Side-chain edits in a minibinder designed against a DUF370 domain-containing protein

The target is a DUF370 domain-containing protein from a Thermotogota bacterium.

Target sequence: MDNLIRLTSGCFLVSDRIKAIFDVGSGIVKPLKKAAQESNLVIDLSFGKKTKSVVLMDSGHVILLPIPKSRIMKKMQGGMENER

Starting binder sequence: MDEFDKFLKENKEIEKELPKKVRKKLEKFIEEVKEFVKSGNHTLEERMEVMEKIGKIESEFVPILKKEFKKDPKKLERLDKFLLKLMWKMVLSI

Co-folded model of the target and the binder:
């Protein structure tokens, strides 16, 4: 399914409308999380592990994940052939 | 973009309270973002690159505001909230 990416056991990207993916150390993460928290749009899927990446959805949801950006990018590229 | 322009119009007075250097740089960057959005159809990598610039600019401005308004915490808080909302509006526009 082109619009759904399974990241790990129990972790799904519900929408194929990923707007951006950042490593947790990126300078935009802190203000992005703060803005999304003010609208109750943070979804923490780290499950007690250290957050390694942050995904922004077109809906404005900000998703915290325990896997690095590079792994998410690989899953997106592996599920999308040459559709750039 | 209509929501973004509306936000800027509604917040013109708080924007004027920014230090002159910050306001000028912000206005220039806002125009760059508007042109990016207007040009349409961008790849994920292109969007992430612009968003990283937004983060860098926000990171540059925060310490300037803290230094400039150290003795006026209510004004600092208002400007901080304005910048956060502006960053959010830009990010969602992309």
């Amino acid at each position: 399914m082109d619009n759904l990416i399974r990241l790990t056991s129990g972790c799904f990207l519900v929408s194929d409308r990923i707007k951006a993916i950042f490593d947790v150390g990126s300078g935009i993460v802190k203000p992005l999380k703060k803005a999304a928290q003010e609208s109750n749009l943070v979804i923490d899927l780290s499950f007690g592990k250290k957050t390694k990446s942050v995904v922004l959805m077109d809906s404005g949801h900000v998703i915290l994940l325990p896997i690095p950006k590079s792994r998410i990018m690989k899953k997106m590229q592996g599920g999308m052939e040459n559709e750039r | 973009m209509d929501e973004f322009d509306k936000f800027l119009k509604e917040n013109k007075e708080i924007e004027k309270e920014l230090p002159k250097k910050v306001r000028k740089k912000l206005e220039k960057f806002i125009e760059e973002v508007k042109e990016f959005v207007k040009s349409g159809n961008h790849t994920l990598e292109e969007r992430m690159e612009v968003m990283e610039k937004i983060g860098k600019i926000e990171s540059e401005f925060v310490p300037i505001l803290k230094k400039e308004f150290k003795k006026d915490p209510k004004k600092l808080e208002r400007l901080d909230k304005f910048l956060l909302k502006l960053m959010w509006k830009m990010v969602l526009s992309i």

All structures and effects on binding described here come from computational prediction, and none has been measured.

The first variant applies I94L to the starting design, which serves as the initial template. The binder's C-terminal Ile94 lies in a loop and only grazes target Lys19. Predicted binding is essentially unchanged, and the template is kept. Leucine makes the same marginal contact, suggesting that either aliphatic shape serves here.

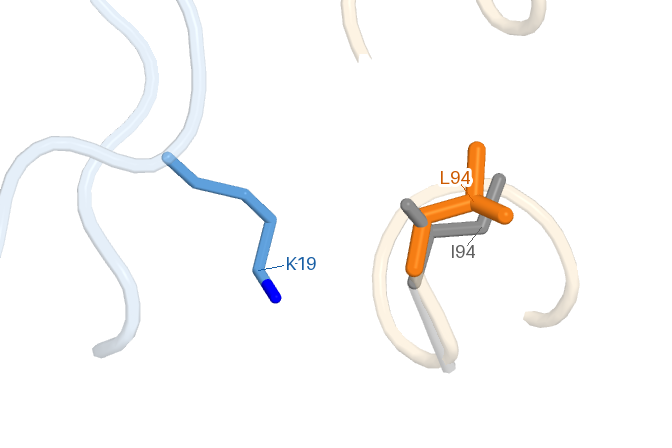
Edit I94L beside target Lys19, with the old side chain in gray, the new one in orange and the target in blue. Only one of the repeated predictions is pictured each time, with dashes for its possible hydrogen bonds; the text goes by what most predictions agree on, which may be fewer bonds.

L44E puts a charge in binder helix 3, where Leu44 rests against target Met73 and Met76. The calculation disfavors this variant. Glu44 finds no stable partner, binder Met48 loses target Ile21, Lys69 and Met73, and binder Arg47 comes close to the like charge of target Lys19. A carboxylate is probably a poor match for the nonpolar methionine surface.

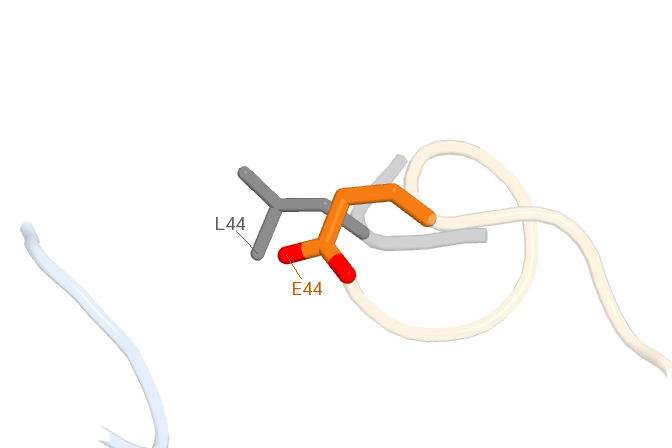
Edit L44E, with the old binder superimposed on the new pose.

S59R lengthens a helix 3 serine that lies just within reach of target Gly27. Predicted binding stays about the same, so the edit is not retained. Arg59 lies against Gly27 and hydrogen bonds to its backbone, while binder Asp80 gains a salt bridge to target Lys34. These polar contacts may repay little more than the cost of displacing water and ordering flexible side chains.

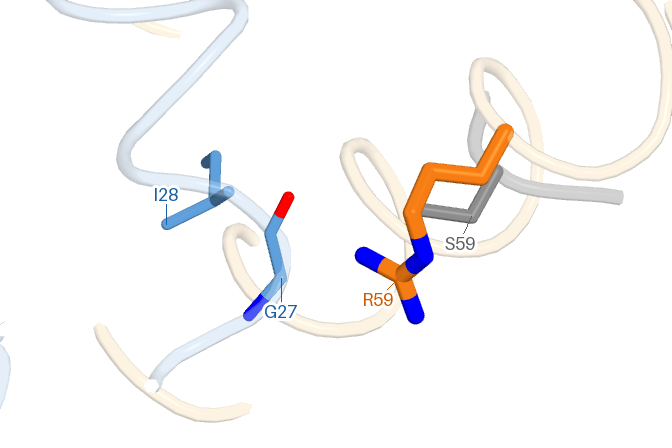
Edit S59R with target Gly27 and Ile28.

E45L removes a charge from helix 3, where Glu45 brushes target Met73. The calculation is indifferent, and the template stands. Leu45 is equally peripheral, and binder Met48 loses its contact with Met73. Added hydrophobicity seems to offer little where the side chain hardly reaches the target.

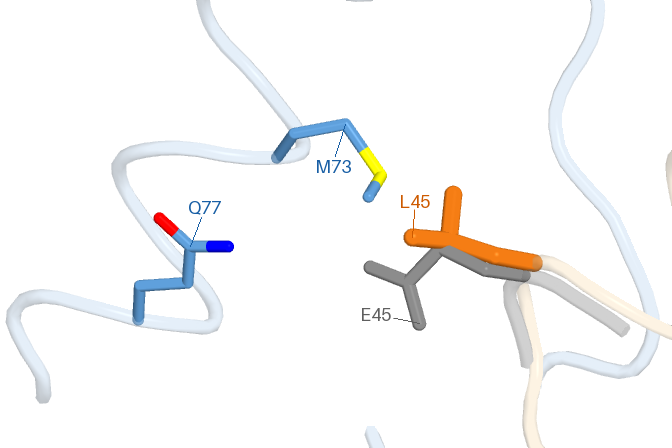
Edit E45L with target Met73 and Gln77.

R47Y replaces the helix 3 arginine that hydrogen bonds to the backbone of target Ile18 and Lys19. Predicted binding is far weaker. The binder can no longer be placed reliably, so its new contacts are unknown. Tyrosine probably cannot reproduce the flexible reach and hydrogen bond donors that suit arginine to backbone carbonyls.

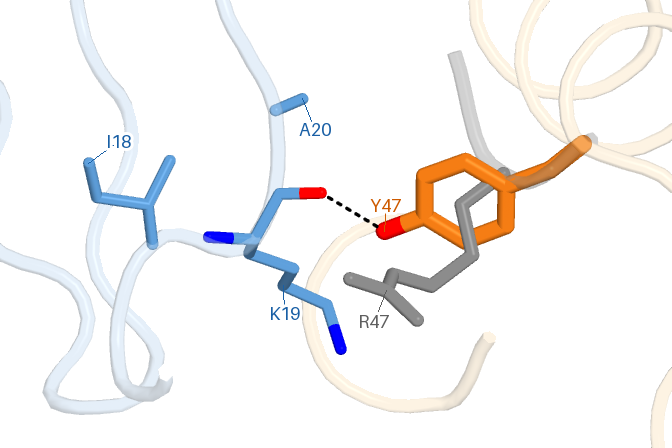
Edit R47Y with target Ile18, Lys19 and Ala20.

In binder helix 4, L84F enlarges a leucine that sits against Pro31, Lys34 and Ala35 of a target helix. The variant is strongly disfavored by the calculation. No dependable arrangement of the complex emerges, perhaps because the rigid ring does not fit where the helices meet.

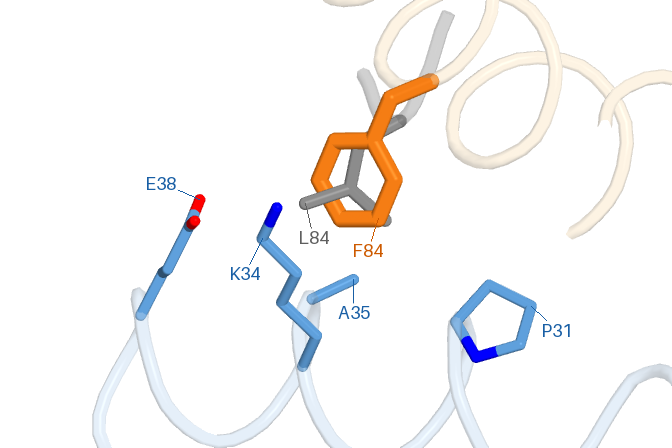
Edit L84F with target Pro31, Lys34, Ala35 and Glu38.

M51I introduces a branched side chain in helix 3, where Met51 covers the target strand residues Lys19, Ala20, Phe22 and Leu56. There is no appreciable change in predicted binding, and methionine stays. Ile51 keeps Lys19 and Phe22 but trades Ala20 and Leu56 for target Ile28, apparently an even exchange of nonpolar contact.

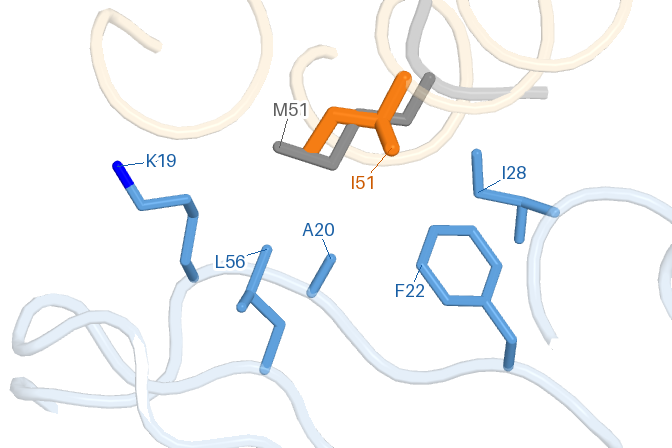
Edit M51I with target Lys19, Ala20, Phe22, Ile28 and Leu56.

M87L alters a helix 4 methionine that leans on target Pro31. Predicted binding is improved, and this variant becomes the template. Leu87 still meets Pro31, while binder Arg47 now lies against target Lys19 and binder Met51 reaches target Ile28. The less flexible leucine may seat the whole binder better, which would explain why the new contacts appear on another helix.

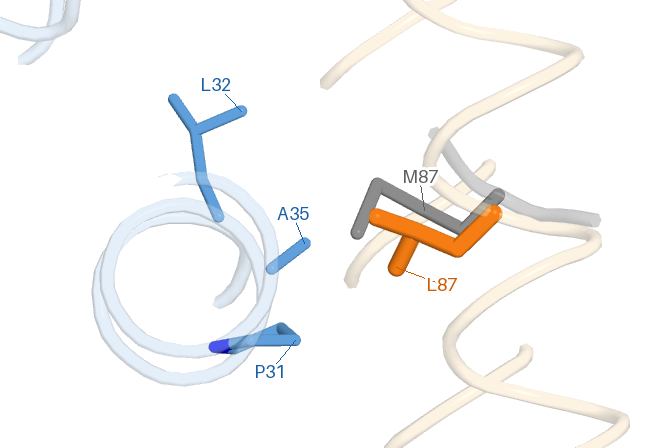
Edit M87L with target Pro31, Leu32 and Ala35.

On the template carrying M87L, I94Q makes the terminal residue polar at its glancing contact with target Lys19. Predicted binding is reduced. Gln94 still skims Lys19, but binder Leu92 loses its backbone hydrogen bond to that residue, and the contacts just gained by Arg47 and Met51 disappear. Since leucine is tolerated in the starting design, a nonpolar terminus may help position its neighbors.

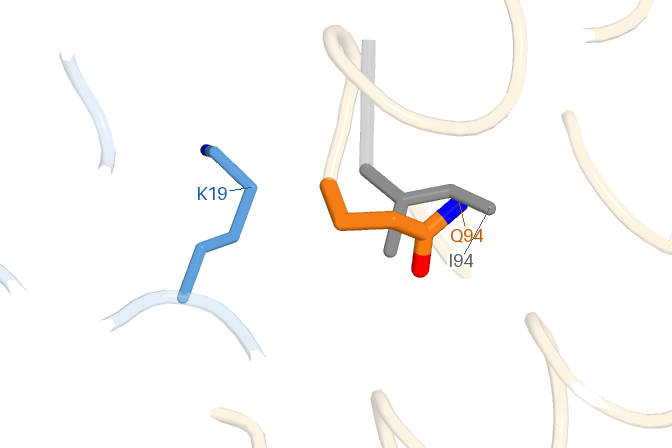
Edit I94Q with target Lys19.

L84F is now made alongside Leu87, again replacing the leucine that contacts target Pro31, Lys34 and Ala35. Predicted binding is much weaker than the template's, and the binder's placement is uncertain. The edit one helical turn away does not appear to make room for the ring.

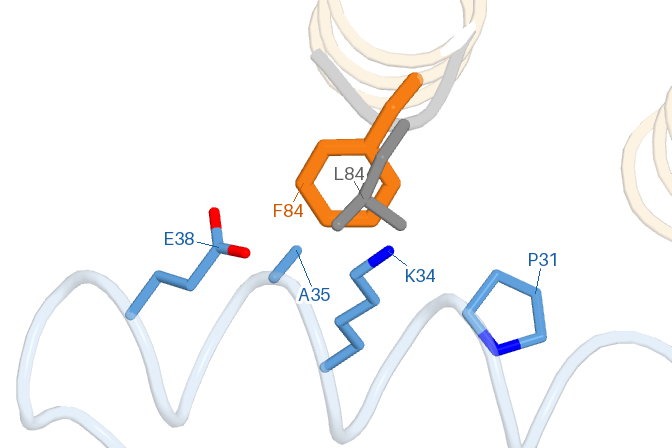
Edit L84F with target Pro31, Lys34, Ala35 and Glu38.

L44E is also applied to this template, in which Leu44 adjoins target Met73 and Met76. The calculation disfavors it heavily. This time there is no trustworthy model of the complex, but the result again suggests a cost for bringing charge onto the methionines.

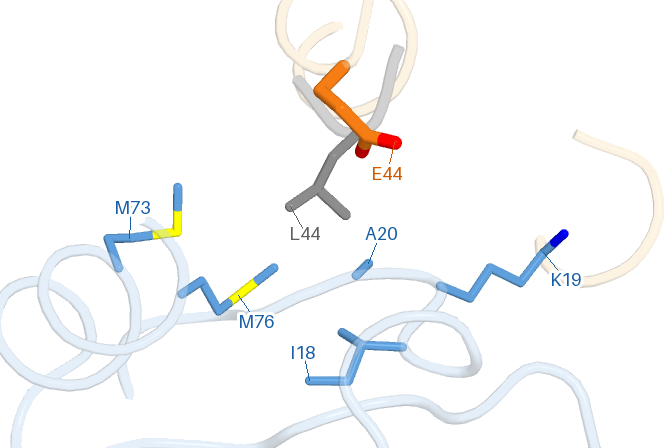
Edit L44E with target Ile18, Lys19, Ala20, Met73 and Met76.

L84M offers an unbranched, flexible side chain in place of the leucine facing target Pro31, Lys34 and Ala35. Predicted binding is greatly reduced. Met84 keeps Lys34 and Ala35 but leaves Pro31 for target Glu38, and binder Asp80 forms a salt bridge with Lys34. Hydrophobicity alone seems insufficient here, and the added ion pair does not appear to replace leucine's fit.

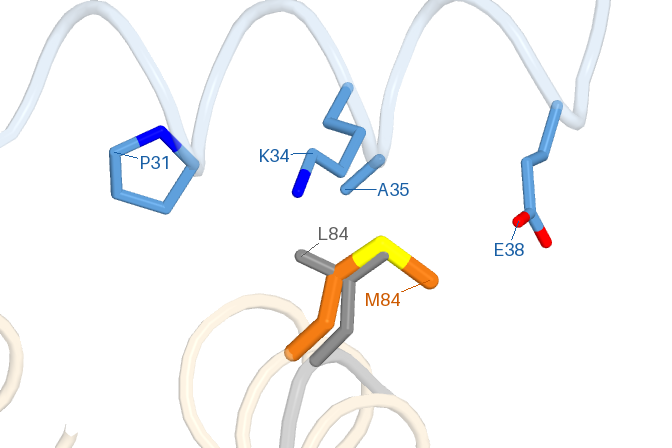
Edit L84M with target Pro31, Lys34, Ala35 and Glu38.

L84H presents a polar ring to the same target patch of Pro31, Lys34 and Ala35. The result is far weaker predicted binding. His84 loses Ala35, and binder Leu87, Trp88 and Met51 part from target Pro31, Ala36 and Ile28, respectively, although binder Ile54 picks up Ile28. A mismatch in shape or polarity probably loosens helix 4 against the target.

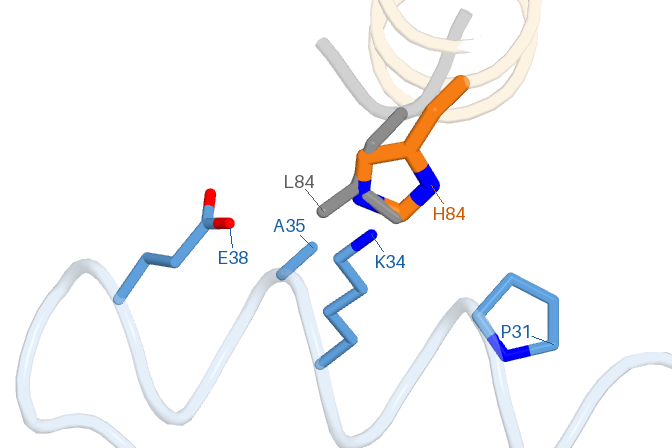
Edit L84H with target Pro31, Lys34, Ala35 and Glu38.

L44Q substitutes a neutral amide for the leucine touching target Met73 and Met76. The variant is sharply disfavored by the calculation, which leaves the binding mode unresolved. Taken with glutamate, this suggests that the site needs nonpolar contact and that avoiding charge is not enough.

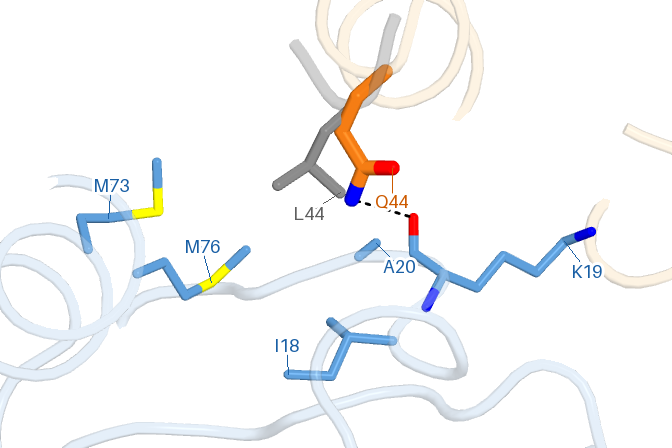
Edit L44Q with target Ile18, Lys19, Ala20, Met73 and Met76.

M48L changes a helix 3 methionine that, in the current template, contacts target Ala20, Ile21, Phe22 and Lys69. Predicted binding is much weaker. With no reliable complex, contacts cannot explain the result, though leucine's branch at the gamma carbon may fit this site poorly.

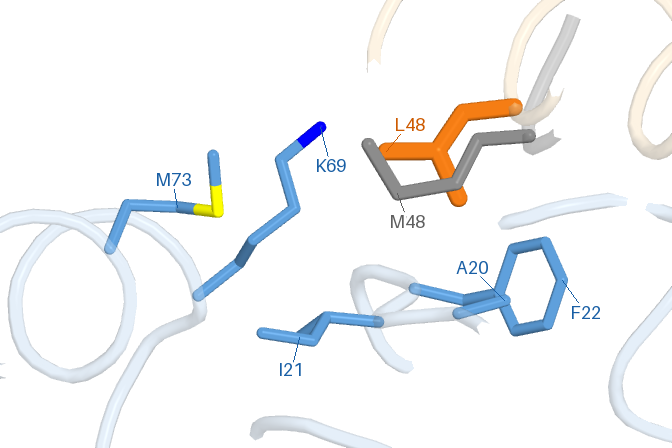
Edit M48L with target Ala20, Ile21, Phe22, Lys69 and Met73.

M48I replaces the same methionine, beside target Ala20, Ile21, Phe22 and Lys69, with a side chain branched at the beta carbon. Predicted binding is stronger, and the edit is kept. Ile48 touches only Ala20 and Phe22, and binder Met51 loses target Ile28. However, binder Leu44 gains Ala20, and binder Val91 gains target Leu32 and Leu56. Because leucine and isoleucine are isomers, shape is the likely distinction, with branching near the backbone perhaps letting both helices settle against the target.

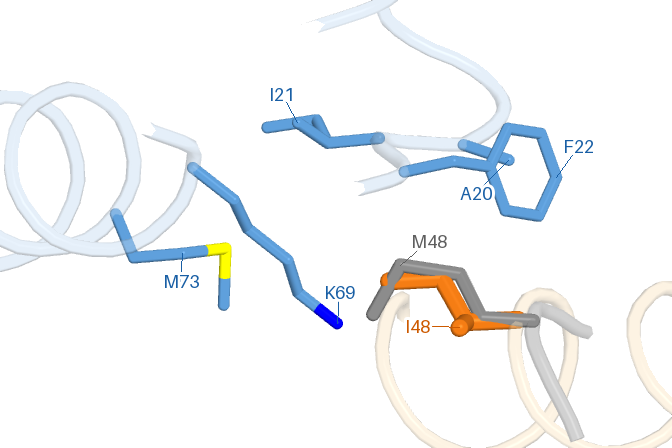
Edit M48I with target Ala20, Ile21, Phe22, Lys69 and Met73.

The best design overall is M48I+M87L. Its interface is modelled with confidence, and its predicted binding is far stronger than that of the starting design.

Final binder sequence: MDEFDKFLKENKEIEKELPKKVRKKLEKFIEEVKEFVKSGNHTLEERIEVMEKIGKIESEFVPILKKEFKKDPKKLERLDKFLLKLLWKMVLSI

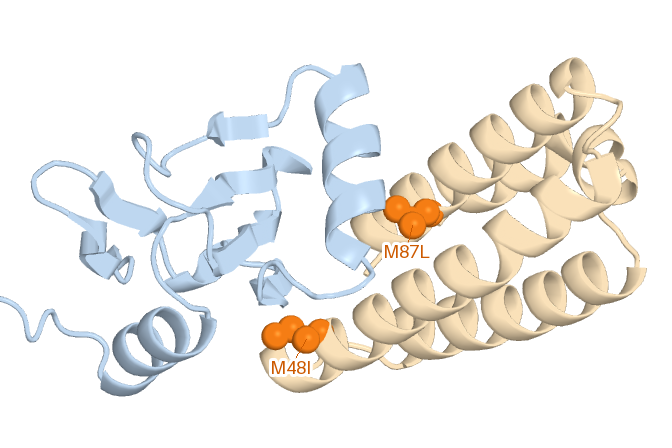
The final complex, with the target in pale blue, the binder in pale orange and the side chains of M48I+M87L as orange spheres.

The predictions favor a binder that meets this target with a closely fitted, largely nonpolar face on helices 3 and 4. On helix 3, they favor Leu44 against target Ala20, Met73 and Met76, Ile48 against Ala20 and Phe22, and methionine or isoleucine at position 51 over the target strands. Arg47 supplies hydrogen bonds to the backbone of target Ile18 and Lys19. On helix 4, leucine is preferred at position 84, against target Pro31, Lys34 and Ala35, and at position 87, against Pro31. Binder Glu52, Glu58, Trp88, Val91 and Leu92 also join the modelled interface, but their preferences are untested.

The calculation disfavors polar side chains at binder positions 44 and 94, tyrosine at 47, leucine at 48, and phenylalanine, methionine or histidine at 84. It gives no clear reward for a peripheral leucine at 45 or arginine at 59. The predicted gains come instead from refining the shape of nonpolar side chains already in the interface.